User: How can a binder fit a surface where oily and aromatic side chains lie among charges and exposed backbone? My target is a truncated IS3-Spn1 transposase from Streptococcus.

Target sequence: MEQCYIDVTEFAIPASTQKLYLSPVLDGFNSEIIAYNLSTSPNLEQVQTMLEQAFTEKHYENTILHSDQGWQYRHDSYHRFLESKGIQASMSRKGNSPDNGMMESFFGILKSEMFYGYEKSFQSLKQLEQAIVDYIDYYNNKRIKVKLKGLSPVQYRTKSFG

Starting 93-residue minibinder: NENLKKLEEFYKEFDKGVKAGMKKASKDNKYAQPLLKMARKVLKKIKKAAVKAEKAEKEDEKKEMKLLHKIQTLAGRAFHWKMRAKHAVEEAQ

This is the structural model for those sequences.
Amino acid sequence: MEQCYIDVTEFAIPASTQKLYLSPVLDGFNSEIIAYNLSTSPNLEQVQTMLEQAFTEKHYENTILHSDQGWQYRHDSYHRFLESKGIQASMSRKGNSPDNGMMESFFGILKSEMFYGYEKSFQSLKQLEQAIVDYIDYYNNKRIKVKLKGLSPVQYRTKSFG
Amino acid sequence: NENLKKLEEFYKEFDKGVKAGMKKASKDNKYAQPLLKMARKVLKKIKKAAVKAEKAEKEDEKKEMKLLHKIQTLAGRAFHWKMRAKHAVEEAQ
């Protein structure tokens, strides 16, 4: 049974009145970010596009996509996509995060390494967006994890299935 | 410890890259210099933490693991500042 996680986090910087939203899909096997979206205005089309990027095969028996109780994940279009792929939706209860721990860890790692304390260093949302894109590439391909025996998420997946 | 070795290898390769970048950019890019200085500051913190982790490896495995996680965080911060500097150099051209 493969578990994946979807969630959203926001970023605010002094240089902009708009916020930037990051919504990733995280693979529970190796903590890899397999798809993500960055936007100033999150909407259902962006969730759909991200899901299509994450789940490209026709069928995903034994896959669970876990989310919180966000309005995006309660919407019919979200559930219709998951049904079309054979993916089971799982929704955490409010205030209970054992199943969300990997995503919360990812957001925490990302923000502690590139965002908290550095908000004023970003002169635009474009700079912030570029930094997040660069960070996710680093996280997947170069950031080693002790739990993955000193390998990055992509290295661990490649070694496990290659 | 294999994790410490891999983090030290990352540090060495990264430190070489930052030094090379500073030589390339220092005369021509006053916007990249502060960002590269941040990367060097973080690299110094990584070196200090690595020495402590090596000492703890012999004495206290729990303390070593905490220091390894700290080094991982610092490596991510060093990567961040290097990439910010890289983009600043490209924008100045």
């Amino acid at each position: 049974m493969e578990q994946c996680y979807i969630d959203v986090t926001e970023f605010a910087i002094p240089a902009s009145t708009q916020k930037l939203y990051l919504s990733p899909v995280l693979d529970g096997f190796n903590s890899e970010i397999i798809a993500y979206n960055l936007s100033t205005s999150p909407n259902l089309e962006q969730v759909q596009t991200m899901l299509e990027q994450a789940f490209t095969e026709k069928h995903y028996e034994n896959t669970i996509l876990h989310s919180d109780q966000g309005w995006q994940y309660r919407h019919d279009s979200y559930h219709r996509f998951l049904e079309s792929k054979g993916i089971q939706a799982s929704m955490s209860r409010k205030g209970n995060s054992p199943d969300n721990g990997m995503m919360e860890s990812f957001f925490g790692i990302l923000k502690s390494e590139m965002f908290y304390g550095y908000e004023k260093s970003f002169q635009s949302l474009k700079q912030l967006e570029q930094a997040i894109v660069d960070y996710i590439d680093y996280y997947n391909n170069k950031r080693i994890k002790v739990k993955l025996k000193g390998l990055s998420p992509v290295q661990y997946r490649t070694k496990s299935f290659g | 410890n294999e994790n410490l070795k891999k983090l030290e290898e990352f540090y060495k390769e990264f430190d070489k890259g930052v030094k090379a970048g500073m030589k390339k950019a220092s005369k021509d890019n006053k916007y990249a210099q502060p960002l590269l200085k941040m990367a060097r500051k973080v690299l110094k913190k990584i070196k200090k933490a690595a020495v402590k982790a090596e000492k703890a490896e012999k004495e206290d495995e729990k303390k070593e693991m905490k220091l390894l996680h700290k080094i991982q965080t610092l490596a991510g911060r060093a990567f961040h500042w290097k990439m910010r500097a890289k983009h600043a150099v490209e924008e100045a051209q």

Reply: It has to cover nonpolar patches without stranding polar groups away from water. All structures and outcomes here are computed, not measured. Substitutions are always in the binder, and each candidate builds on the current lead, initially your starting design.

User: How does Gln72Asn + Arg84Met stack up against the start?

Reply: It is predicted to come out ahead and becomes the current lead. In helix 3, Asn72 preserves a hydrogen bond to the target's Ile144 backbone. Met84 gives up arginine's bonds to target Ser121 but keeps Phe122 and reaches Gln127. Either substitution could be responsible.

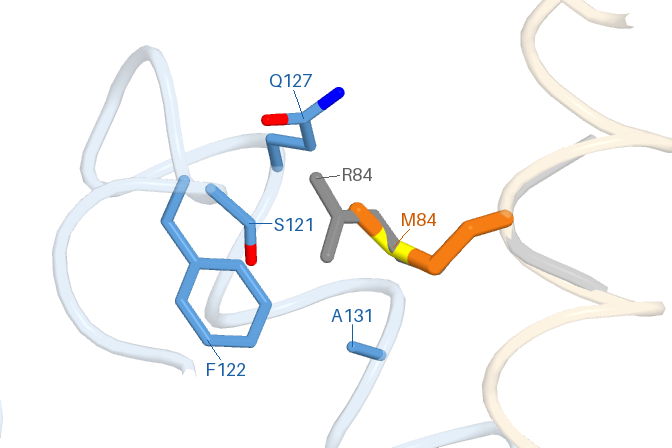
Arg84Met, with the old side chain gray and the new orange, beside target Ser121, Phe122 and Gln127 in blue. In every panel, a dashed line is a polar contact in that particular model; the description keeps to bonds found in a majority of the models.

User: Say we introduce Asn72Asp. Gain, loss or no real change?

Reply: A large predicted loss, with no reliable binding pose. Aspartate lacks the amide's hydrogen bond donor and probably brings an unwelcome charge against the target's Ile144 backbone.

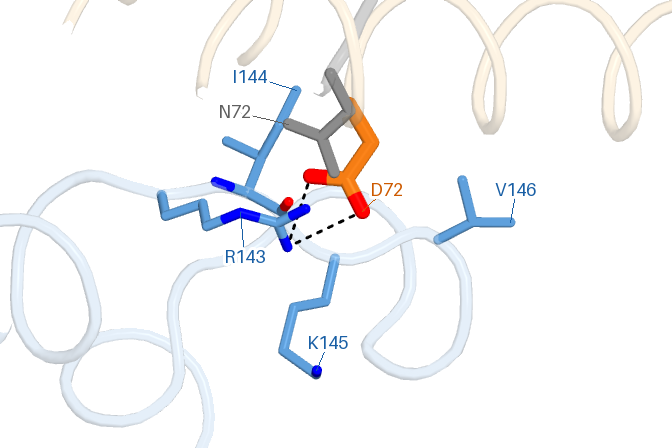
Asn72Asp beside target Arg143, Ile144 and Lys145.

User: What does Lys6Leu + Asn72Val do?

Reply: It weakens predicted binding. In helix 1, Leu6 keeps target Gly150 but loses Ile144. Val72 trades the backbone bond for packing against target Arg143 and Ile144, while binder Asn3 leaves target Val146. This pair alone cannot apportion the blame.

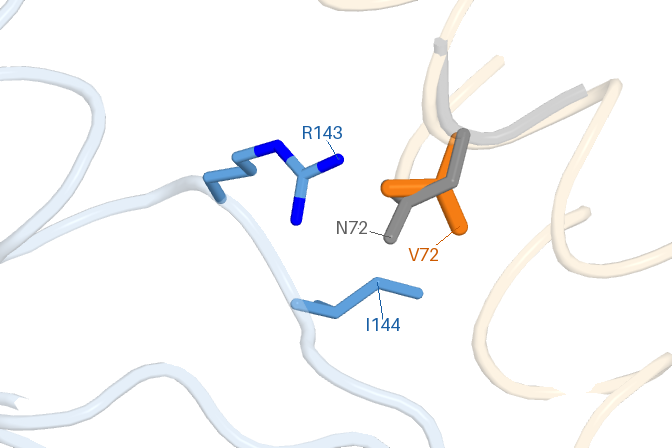
Asn72Val beside target Arg143 and Ile144.

User: Could Gly76Arg + Met84His cost the binder some grip?

Reply: Yes, the modelled grip loosens sharply, and no convincing pose emerges. In the current lead, Gly76 bonds through its backbone to target Tyr138, so arginine may not fit. Histidine might also disturb the packing against target Phe122.

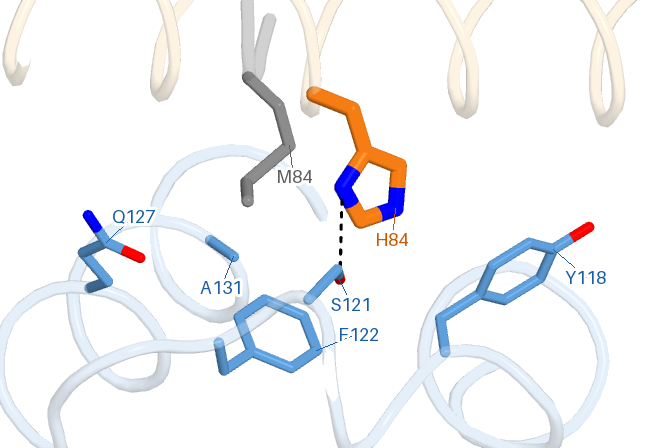
Met84His near target Phe122 and Gln127.

User: How does Trp81Leu compare with the current lead?

Reply: It is far ahead in the predictions and is carried forward. This helix 3 position keeps target Tyr118 and releases Ser121. Binder His80 and Asn3 gain bonds to the backbone of target Met114 and Val146, respectively, although Met84 leaves target Gln127. The smaller side chain may let the binder seat better.

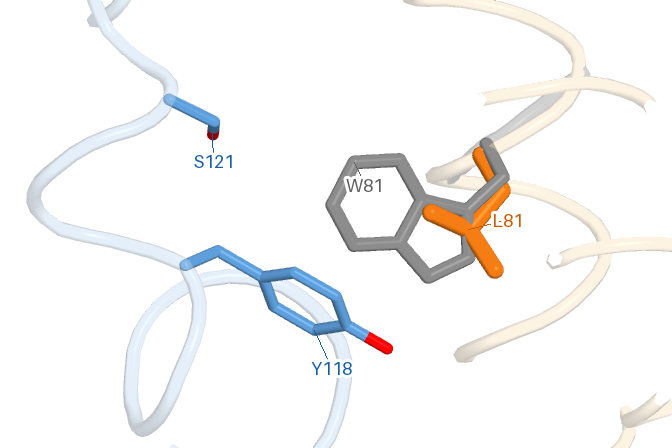
Trp81Leu beside target Tyr118 and Ser121.

User: Is Ala75Tyr + Met83Arg a gain, a loss or neither?

Reply: A computed loss. Position 75 still only grazes target Tyr138, and Arg83 forms a salt bridge with target Asp134. However, binder Leu81 and Met84 lose their respective contacts with target Tyr118 and Phe122, which may outweigh the new charge pair.

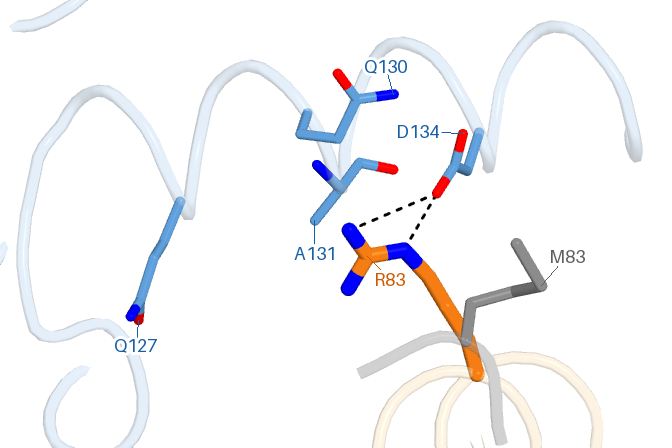
Met83Arg beside target Ala131 and Asp134.

User: What does Lys6Leu do alone?

Reply: It weakens modelled binding. Leucine still meets target Gly150, but binder Asn3 loses contacts with target Ile144, Val146 and Lys149. Lysine may help position the start of helix 1 against this loop.

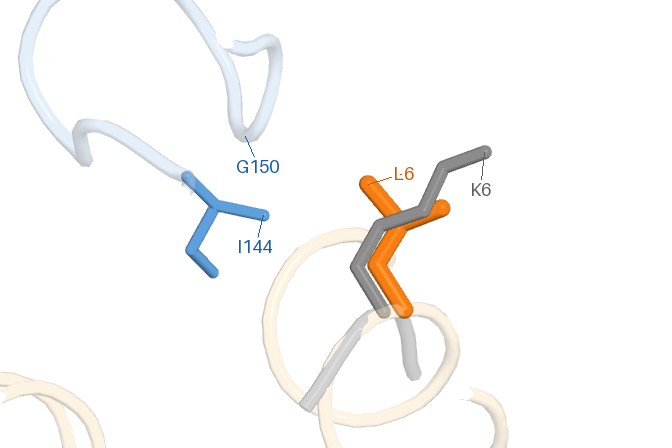
Lys6Leu near target Ile144 and Gly150.

User: Could Glu2Leu + Met38Tyr loosen the hold?

Reply: Yes, the predicted hold is much weaker. Position 2 remains at the fringe, while position 38, in helix 2, loses its light contact with target Tyr118. Binder Leu81 also leaves that tyrosine, and His80 loses its bond to target Met114.

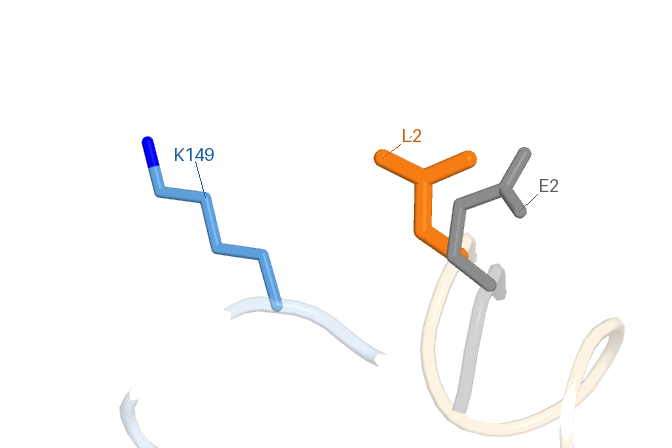
Glu2Leu near target Lys149.

User: Where does Glu2Leu stand by itself?

Reply: Behind the current lead in predicted binding, though by less than the pair, suggesting that Met38Tyr adds harm. Leucine rests against target Lys149, which glutamate only brushes, but may sacrifice a favorable charge attraction.

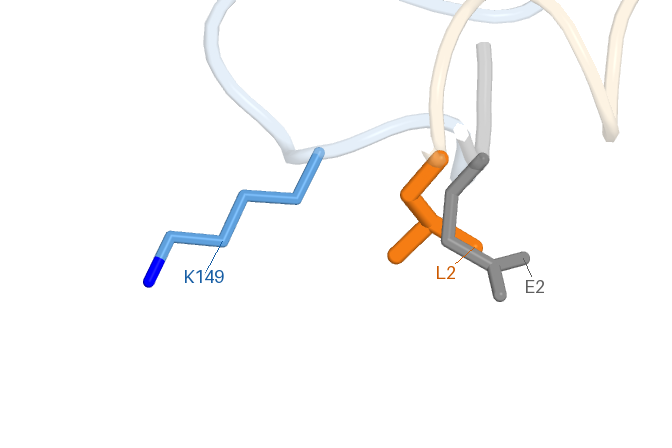
Glu2Leu alone, beside target Lys149.

User: Suppose we make Phe10Val. Gain, loss or little change?

Reply: A predicted gain, and it is kept. Valine drops phenylalanine's faint contact with target Tyr138, but binder Phe14 now meets that ring, Glu13 forms a salt bridge with target Lys142, and Asn72 lies against target Ile144. Removing bulk may let these residues approach.

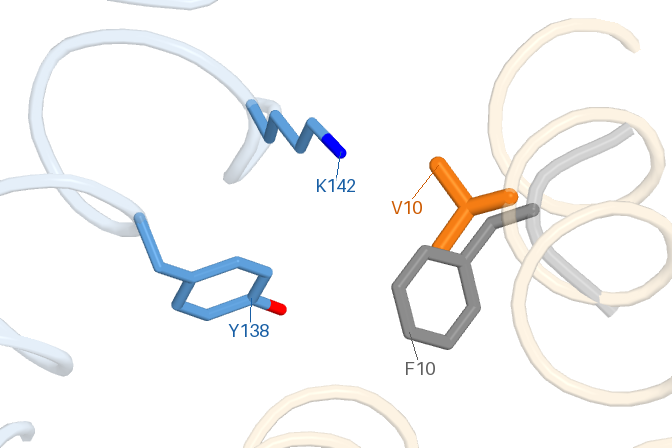
Phe10Val near target Tyr138 and Lys142.

User: What is the effect of Val10Leu + Pro34Lys?

Reply: Computed binding strengthens, and both join the current lead. Leu10 lightly touches target Tyr138, Lys142 and Ile144. Position 34 has no lasting target contact before or after, but nearby Tyr31 gains hydrogen bonds to target Ser121 and Gln127. Replacing proline may relax helix 2, though neither substitution is isolated.

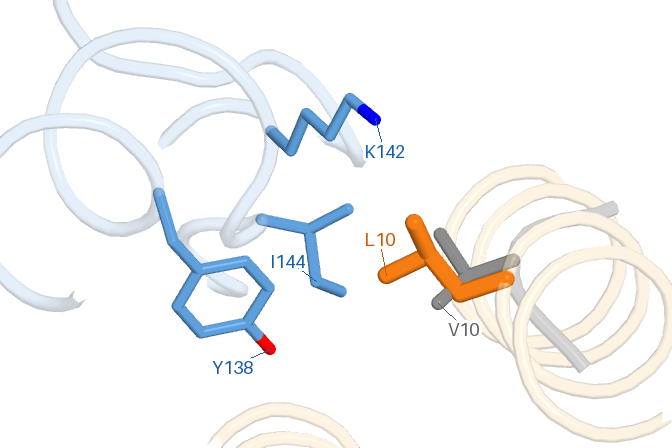
Val10Leu near target Tyr138, Lys142 and Ile144.

User: Could Asn72Val alone cost some grip?

Reply: No, the expected grip stays about the same. The bond to target Ile144 disappears, as does that between binder Gly76 and target Tyr138. Valine's packing on target Arg143 and Ile144 may compensate, along with a new contact from binder Leu68 to target Val146. Asn72 stays.

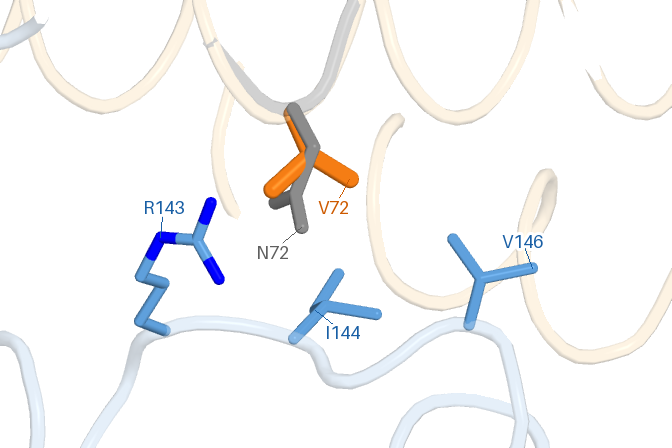
Asn72Val near target Arg143, Ile144 and Val146.

User: How does Met84Ile measure up?

Reply: Roughly level in the predictions, so methionine remains. Isoleucine keeps target Phe122 and adds Gln127, suggesting that either aliphatic side chain suits this patch.

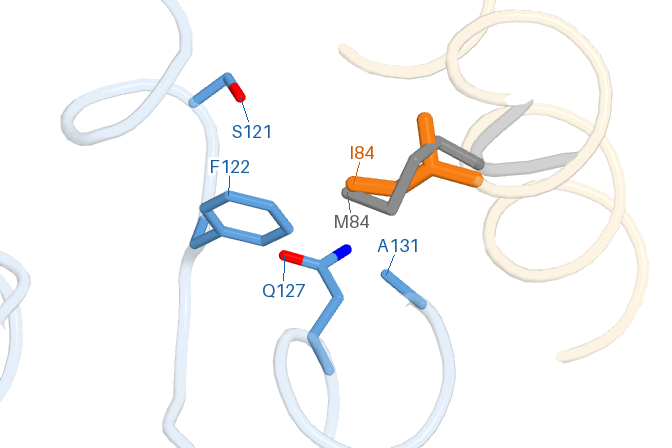
Met84Ile beside target Phe122 and Gln127.

User: Would Phe79Gln bring a gain, a loss or neither?

Reply: No real change is predicted, and it is not adopted. Glutamine loses target Asp134 but still lies against Tyr138, so this helix 3 position seems not to require a ring.

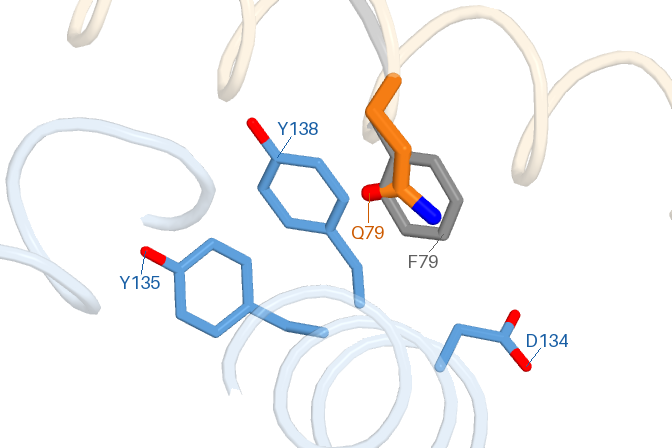
Phe79Gln near target Asp134 and Tyr138.

User: What does Met65Glu do to binding?

Reply: Modelled binding holds steady, and the current lead stands. Methionine's contact with target Val146 vanishes, so it probably contributes little.

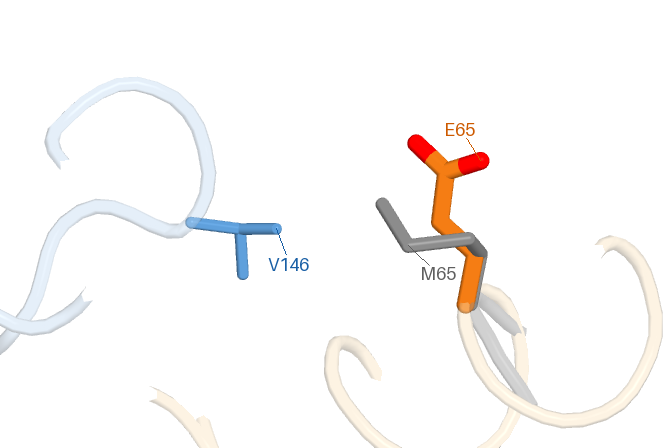
Met65Glu near target Val146.

User: Might Phe14Ala + His69Tyr weaken the hold?

Reply: No, the computed hold is much as before, and neither is kept. Ala14 loses target Tyr138, while Tyr69 meets target Val146 as histidine does. A new contact between binder Leu10 and target Lys142 may offset the missing ring.

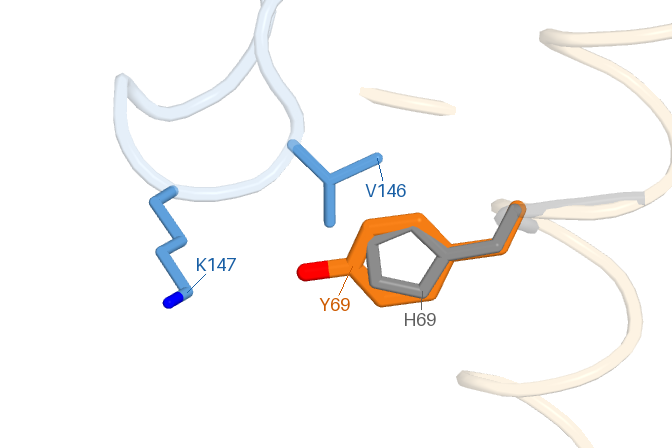
His69Tyr near target Val146 and Lys147.

User: How does Glu13Tyr + Arg77Ile fare against the current lead?

Reply: It is predicted to fall far behind. Tyr13 lies against target Tyr138 and Lys142 but forfeits the salt bridge. Ile77 loses arginine's bond to the target's Ser112 backbone and its packing on Glu113 and Tyr118. The binder shifts, and its Asn3 loses contacts with the target loop. Either lost polar interaction could matter.

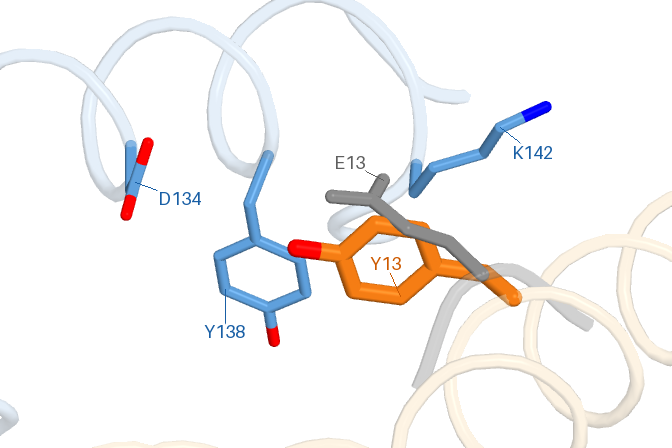
Glu13Tyr near target Tyr138 and Lys142, with the old binder overlaid on the new pose.

User: Which design is best overall?

Reply: The one carrying Phe10Leu + Pro34Lys + Gln72Asn + Trp81Leu + Arg84Met, which is predicted to bind far better than the start.

Final sequence: NENLKKLEELYKEFDKGVKAGMKKASKDNKYAQKLLKMARKVLKKIKKAAVKAEKAEKEDEKKEMKLLHKINTLAGRAFHLKMMAKHAVEEAQ

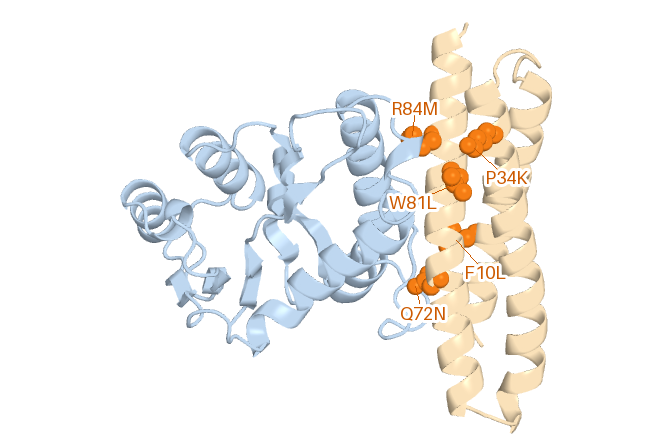
The final complex, with the target pale blue, the binder pale orange and the changed side chains as orange spheres.

User: What does this target want from a binder?

Reply: The predictions favor a helix 3 with medium-sized aliphatic side chains at 81 and 84, against target Tyr118 and Phe122. Around them, binder Asn72, Arg77 and His80 bond to target backbone, Gly76 sits close to target Tyr138, and His87 bonds to target Asp134. Helix 2 adds hydrogen bonds through Tyr31.

In helix 1, they favor polar Glu2, Asn3 and Lys6 beside the target loop running from Ile144 to Gly150, an aliphatic residue at 10, and Glu13 opposite target Lys142. Binder positions 65 and 79 appear more forgiving, and 72 accepts valine.

They disfavor aspartate at 72, leucine at 2 or 6, and the original bulky rings at 10 and 81. Arginine at 76 or 83, tyrosine at 38, and replacement of Glu13 or Arg77 also look risky, though that evidence comes only from paired substitutions.